Student: What are we starting with, and how does it sit?
The target is mitochondrial import inner membrane translocase subunit PAM16 like 2, from Arabidopsis thaliana: ALANASKSGVAQEAMQNGVRQAGKAITEQEARQILGVTEKTSWEEILQKYDKLFENNAKAGSFYLQSKVHRAKECLEVVYRSQGNGTPS
The starting design is an 89-residue minibinder: MSEREALRELERLGEEAMAAAEAGDARRVREIIAQMRGIAESLARSNPELQILLNTVRSMEQAAEGGDKSLFMAYVRFLLRFVRRKLAQ

Structure prediction before any mutation:
Amino acid sequence: ALANASKSGVAQEAMQNGVRQAGKAITEQEARQILGVTEKTSWEEILQKYDKLFENNAKAGSFYLQSKVHRAKECLEVVYRSQGNGTPS
Amino acid sequence: MSEREALRELERLGEEAMAAAEAGDARRVREIIAQMRGIAESLARSNPELQILLNTVRSMEQAAEGGDKSLFMAYVRFLLRFVRRKLAQ
Repeated sequence: ALANASKSGVAQEAMQNGVRQAGKAITEQEARQILGVTEKTSWEEILQKYDKLFENNAKAGSFYLQSKVHRAKECLEVVYRSQGNGTPS
Repeated sequence: MSEREALRELERLGEEAMAAAEAGDARRVREIIAQMRGIAESLARSNPELQILLNTVRSMEQAAEGGDKSLFMAYVRFLLRFVRRKLAQ
């Protein structure tokens, strides 16, 4: 995660670009990169990484990063649900 | 209101916010967010470790204003998990 992007002008640029890029159209590959997981990572572990990243970004007050993390989780949730891997959590 | 009582109130309001959002009751969601913000502001003033709750309520407000129900629910679920963890300590 880019927890170092905080209150500088670089953070301002990243926020603007991220908001436009963080619409709902991210790929499975991008989602895995954002969450730091692979194709072999179980859904339970994905949720754990999601929760941790979400909490860290909440501490930083970064709505942009939280929205990216959430979109990534949504993307993978669809993938795992469409594969019939049991009940998503 | 004590810290513990404020945390319990946030838990109740968070549960109500989820129900209101599921029902599509945007006016009720806005009313609940306003109440949660006041409580979270008070908590953050008295205990800096709880700034994360105020950050989260502000993020809930942004998601609600943007019409992003899925993200709003993610913030509420995070808030509830955090509050419940604190109440269990």

Tutor: Every structure and change in binding here is predicted, not measured. On binder helix 3, Ile52 and Asn55 meet target Ala58 and Lys59, while Ser59 and Gln62 rest against target Phe63. On helix 4, Leu71, Ala74, Tyr75 and Phe78 cover a patch around target Phe54, Phe63 and His70. Binder Asp68, Arg81 and Arg85 form salt bridges with target Arg71, Asp51 and Glu55, respectively.

Student: With Ser59His, Asp68Glu and Phe78Met, would the binder hold on more firmly?

Tutor: Yes, more firmly, by prediction. His59 keeps serine's contacts, reaches target Ser62 and hydrogen-bonds to the backbone of target Gly61. Glu68, in a loop, preserves the salt bridge, and Met78 touches the same residues as phenylalanine. Histidine's longer reach may help, though no substitution is isolated. All three carry forward.

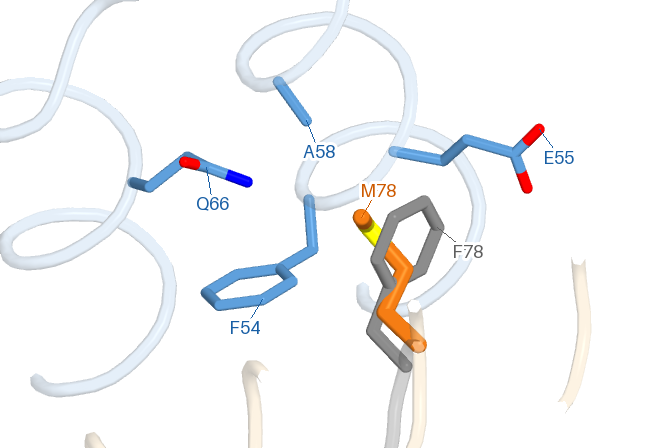
Phe78Met beside target Phe54, Glu55 and Ala58, with the old side chain gray, the new one orange and target residues blue. Dashes in these pictures mark polar contacts in a single prediction; the text follows the consensus of the predictions, so the two can differ.

Student: Up, down or flat for Ile52Gln, Asn55Ile, Ser70Tyr and Arg85Lys?

Tutor: Predicted binding goes down. Gln52 only grazes target Ala58 and Lys59, and Ile55 has no amide to bond with the target backbone. Tyr70 gives up serine's hydrogen bonds to target His70 and Glu74, and Lys85 loses the salt bridge.

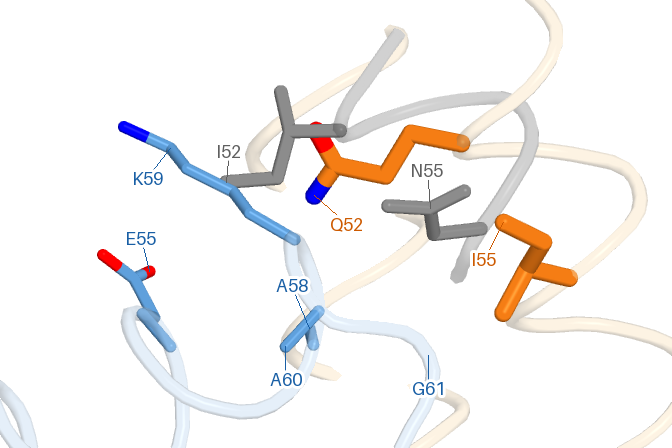
Asn55Ile and Ile52Gln near target Ala58, Lys59 and Gly61.

Student: Would Asn55Glu, Thr56Arg, His59Tyr and Tyr75Val be a gain or a loss?

Tutor: A predicted loss. Arg56 pairs with target Glu55, and Tyr59 bonds to the target backbone. But Glu55 loses asparagine's hold, and the small Val75 reaches target Phe54 without Phe63 or Gln66. Those losses may outweigh the additions.

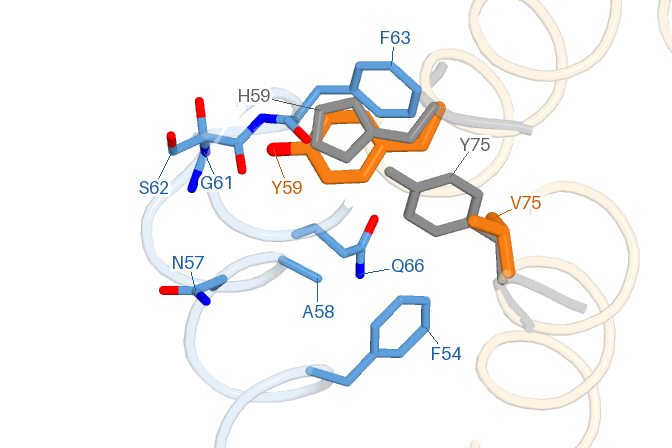
His59Tyr and Tyr75Val with target Phe54, Gly61, Phe63 and Gln66.

Student: Would a variant with Thr56Tyr and Tyr75Met beat the best design so far?

Tutor: Most likely, yes, and by a large predicted margin. On helix 3, Thr56 hardly reaches target Ala58, whereas Tyr56 lies against both it and target Phe54. Flexible Met75 keeps the old tyrosine's partners, and binder Ala63 now meets target Phe63. Together they plausibly cover the hydrophobic patch better, and both are kept.

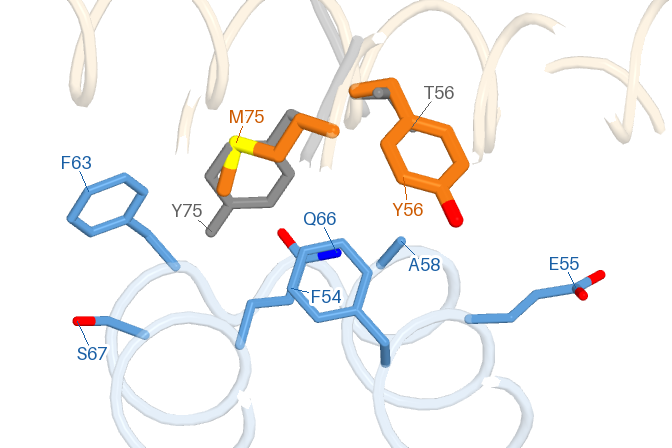
Tyr75Met and Thr56Tyr with target Phe54, Ala58, Phe63 and Gln66.

Student: Are His59Asn, Gly66Leu and Arg81Lys predicted to strengthen or weaken binding?

Tutor: Predicted to weaken it. Asn59 still bonds to target Gln66 but lets go of the target's Gly61–Ser62 loop, a possible cause. Lys81 preserves the salt bridge, and Leu66, on helix 3, adds contact with target Met15 and Phe63.

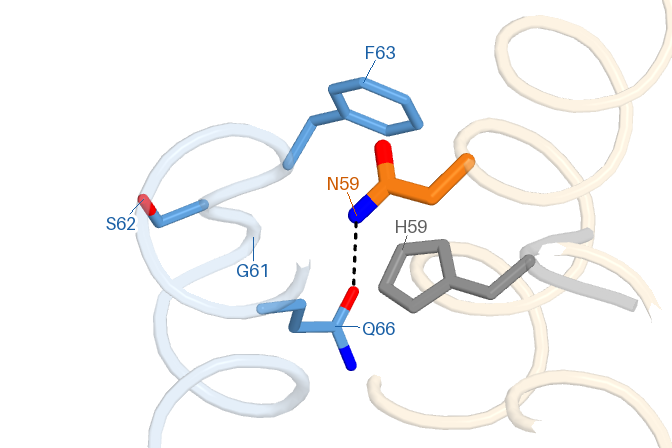
His59Asn beside target Gly61, Ser62, Phe63 and Gln66.

Student: Would Ile39Val, Pro48Gly, Met75Gln and Phe82Val give a firmer hold?

Tutor: Yes, slightly firmer in the prediction. Gln75 stays against target Phe54 and its amide bonds to target Gln66, though methionine's contact with target Phe63 goes, as does binder His59's backbone bond. Positions 39, on helix 2, and 48, in a loop, make no lasting contact, and 82 only brushes target Glu55 either way. The new bond may explain the edge. All four carry forward.

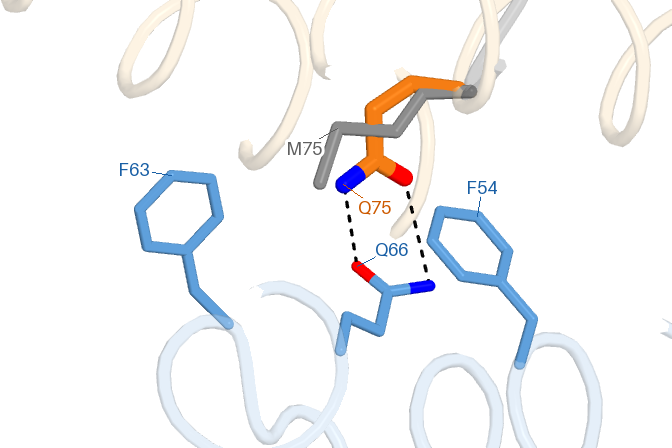
Met75Gln among target Phe54, Phe63 and Gln66.

Student: Do Ile52Tyr, Ser70Tyr, Leu71Thr and Gln75Glu send binding up or down, or leave it flat?

Tutor: Sharply down, as modelled, and the binder cannot be placed reliably. Leu71 normally touches target Phe54, Phe63, Ser67 and His70, so a small polar threonine could leave a gap, but there are no trustworthy new contacts to confirm that.

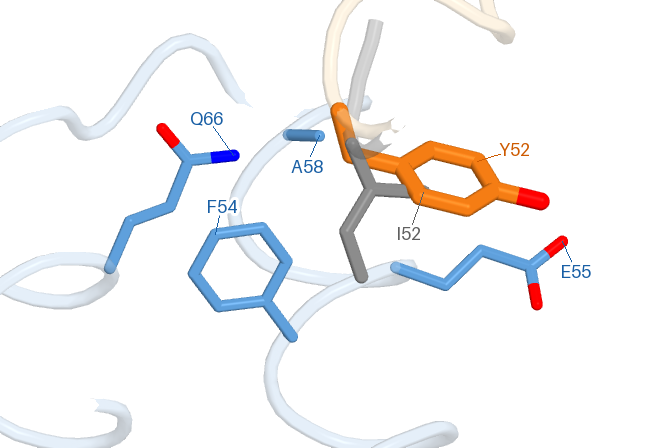
Ile52Tyr near target Phe54, Glu55 and Ala58, with the old binder laid onto the new pose.

Student: Gain or loss for His59Asn, Gln62Arg, Glu68Asp and Gln75Ile?

Tutor: A large predicted loss. Asn59 again leaves the target loop, and Ile75 cannot hydrogen-bond to target Gln66. Arg62 stays on target Phe63 and Asp68 gains a salt bridge to target Arg71, apparently too little to compensate.

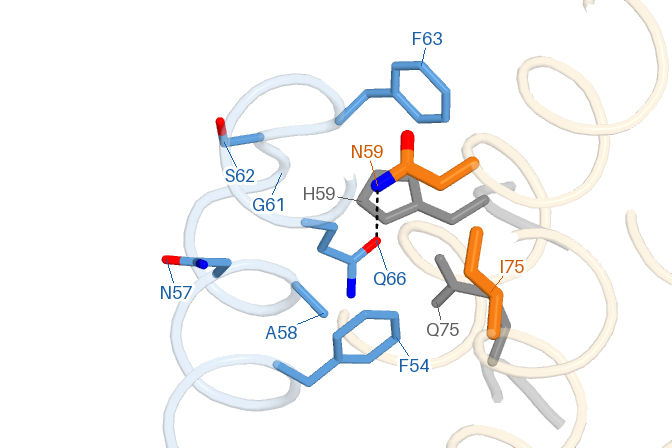
His59Asn and Gln75Ile with target Phe54, Gly61, Ser62 and Gln66.

Student: If built, would a variant with Gln62Val, Ala63Tyr and Ala74Trp beat the best design so far?

Tutor: Probably not; it is predicted to fall far short, with no dependable binding arrangement. Beforehand, Gln62 and Ala63 touch target Phe63, and Ala74 touches target Phe54. Big rings may not fit where those alanines sit.

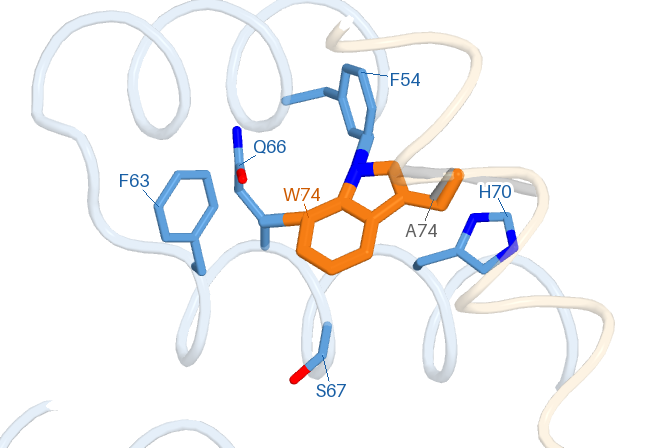
Ala74Trp near target Phe54, Phe63 and His70, with the old binder overlaid on the new pose.

Student: Should Asn55Leu and Val82His strengthen or weaken binding?

Tutor: They are predicted to weaken it. Leu55 touches target Gly61 but cannot make asparagine's bond to the backbone of target Ala58, and His82 loses a marginal contact. Binder Ile52 and Tyr56 also shed contacts, suggesting that Asn55 helps seat helix 3.

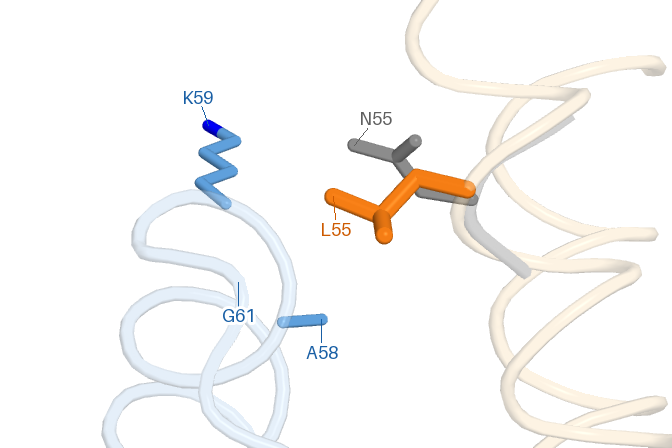
Asn55Leu beside target Ala58, Lys59 and Gly61, with the old binder overlaid on the new pose.

Student: With Ile52Arg, Tyr56His, Glu68Ile and Ser70Gln, would the grip be firmer?

Tutor: No, it is expected to be far weaker. The substitutions replace both side chains packed around target Ala58, the serine bonded to target His70 and Glu74, and a lightly engaged loop residue. The new placement is too uncertain to show which matters.

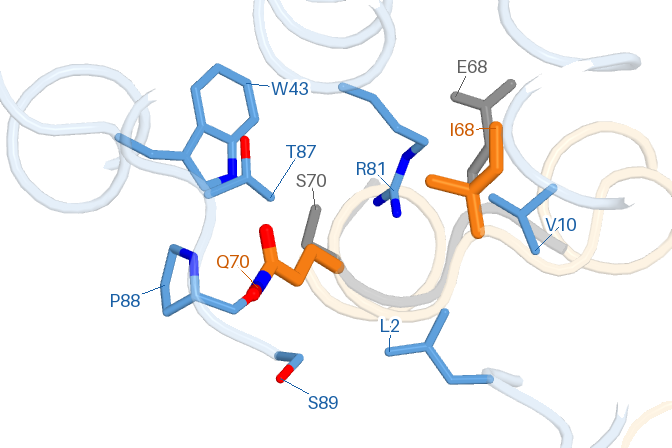
Ser70Gln and Glu68Ile with target Trp43, Arg81 and Pro88, the old binder laid onto the new pose.

Student: Up, down or flat for Tyr56Ser, His59Phe and Gln75Asn?

Tutor: Flat, by prediction, so none is kept. Ser56 loses tyrosine's packing, but Phe59 spreads onto target Ala58 while still covering the loop, perhaps compensating. Asn75 keeps glutamine's contact with target Phe54 and its bond to target Gln66.

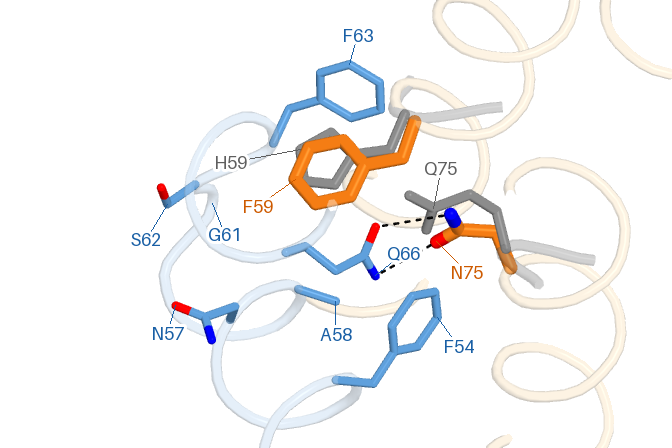
His59Phe and Gln75Asn with target Phe54, Ala58, Phe63 and Gln66.

Student: Would Leu71Tyr and Arg81Lys be a gain or a loss?

Tutor: A large computed loss. Lys81 keeps the bridge to target Asp51. Tyr71 trades packing against target Phe63 for backbone hydrogen bonds, while binder His59 slips off the target loop. The larger ring may shift the binder, though the contacts don't fully explain so big a drop.

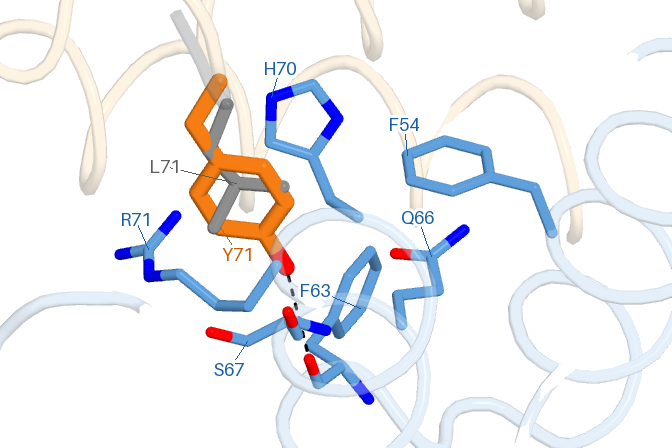
Leu71Tyr among target Phe54, Phe63, Ser67 and His70.

Student: Would Tyr56Thr, Gln62Arg, Ala74Thr and Arg85Lys outdo the best design so far?

Tutor: Probably not; predicted binding falls short. Arg62 stays on target Phe63 and Thr74 adds target His70, but Thr56 cannot reach target Phe54. The salt bridges to target Asp51 and Glu55 also vanish, which probably adds to the cost.

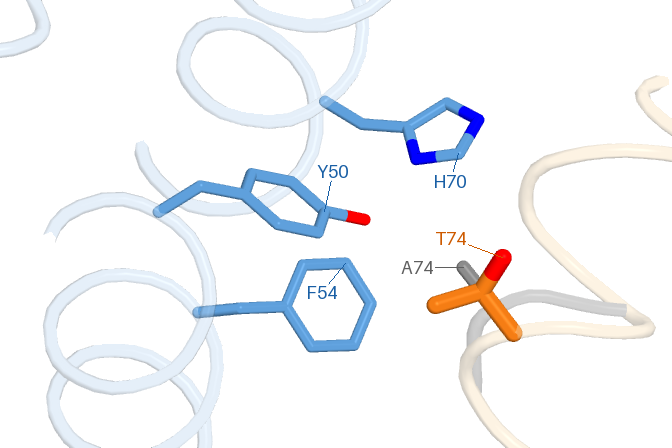
Ala74Thr beside target Tyr50, Phe54 and His70.

Student: Are Ile52Gly, Ala74Phe, Arg81Ala and Arg85Lys predicted to strengthen or weaken binding?

Tutor: Predicted to weaken it greatly, leaving no credible pose. Judging from chemistry alone, Gly52 has no side chain to pack, Ala81 cannot pair with target Asp51, and Phe74 may crowd target Phe54.

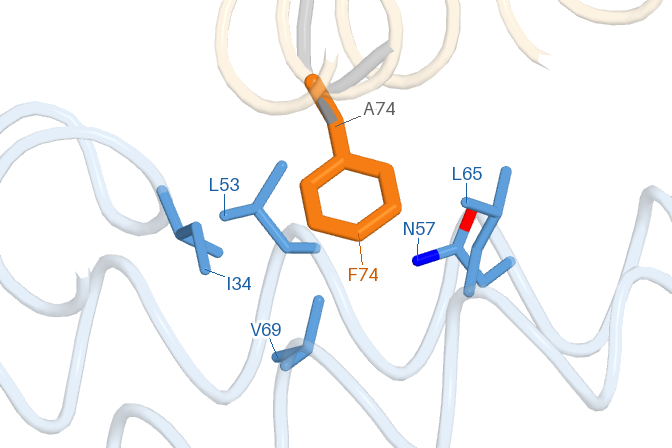
Ala74Phe with target Leu53, Leu65 and Val69, the old binder laid onto the new pose.

Student: Which design ranks best overall?

Tutor: The one from the sixth step, predicted to bind far better than the start. It carries Ile39Val, Pro48Gly, Thr56Tyr, Ser59His, Asp68Glu, Tyr75Gln, Phe78Met and Phe82Val.
Its sequence is: MSEREALRELERLGEEAMAAAEAGDARRVREIIAQMRGVAESLARSNGELQILLNYVRHMEQAAEGGEKSLFMAQVRMLLRVVRRKLAQ

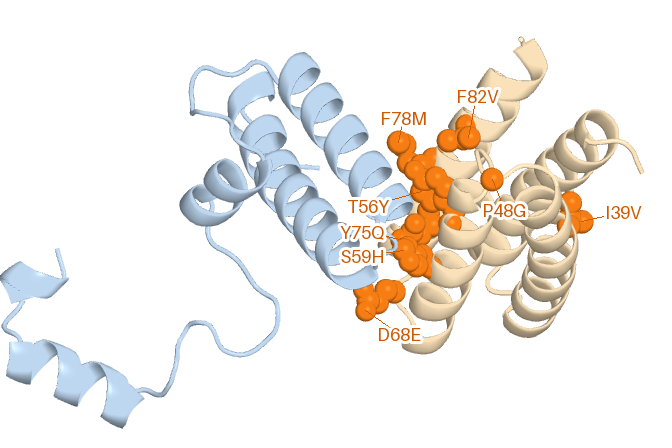
The final complex, with the target pale blue, the binder pale orange and side chains that differ from the start as orange spheres.

Student: So what does this target want from a binder?

Tutor: The predictions favor snug cover over target Phe54, Ala58 and Phe63, edged with polar bonds. Since the substitutions come in groups, each position's preference is an inference.

On binder helix 3, they favor hydrophobic Ile52, Asn55 for its bond to the target backbone, and rings at 56 and 59. His59 both covers the target loop and bonds to target Gln66, although a variant with Ser56, Phe59 and Asn75 does about as well.

On helix 4, they favor a small hydrogen-bonding Ser70, aliphatic Leu71 and tiny Ala74, with Met78 against target Phe54. Position 75 suits methionine or an amide that reaches target Gln66. Arg81 and Arg85 supply positive charge opposite target Asp51 and Glu55.

The predictions disfavor variants with extra bulk at binder 63, 70, 71 or 74, replacements for Ile52 or Asn55, asparagine at 59, lysine at 81 or 85, or valine, isoleucine or glutamate at 75.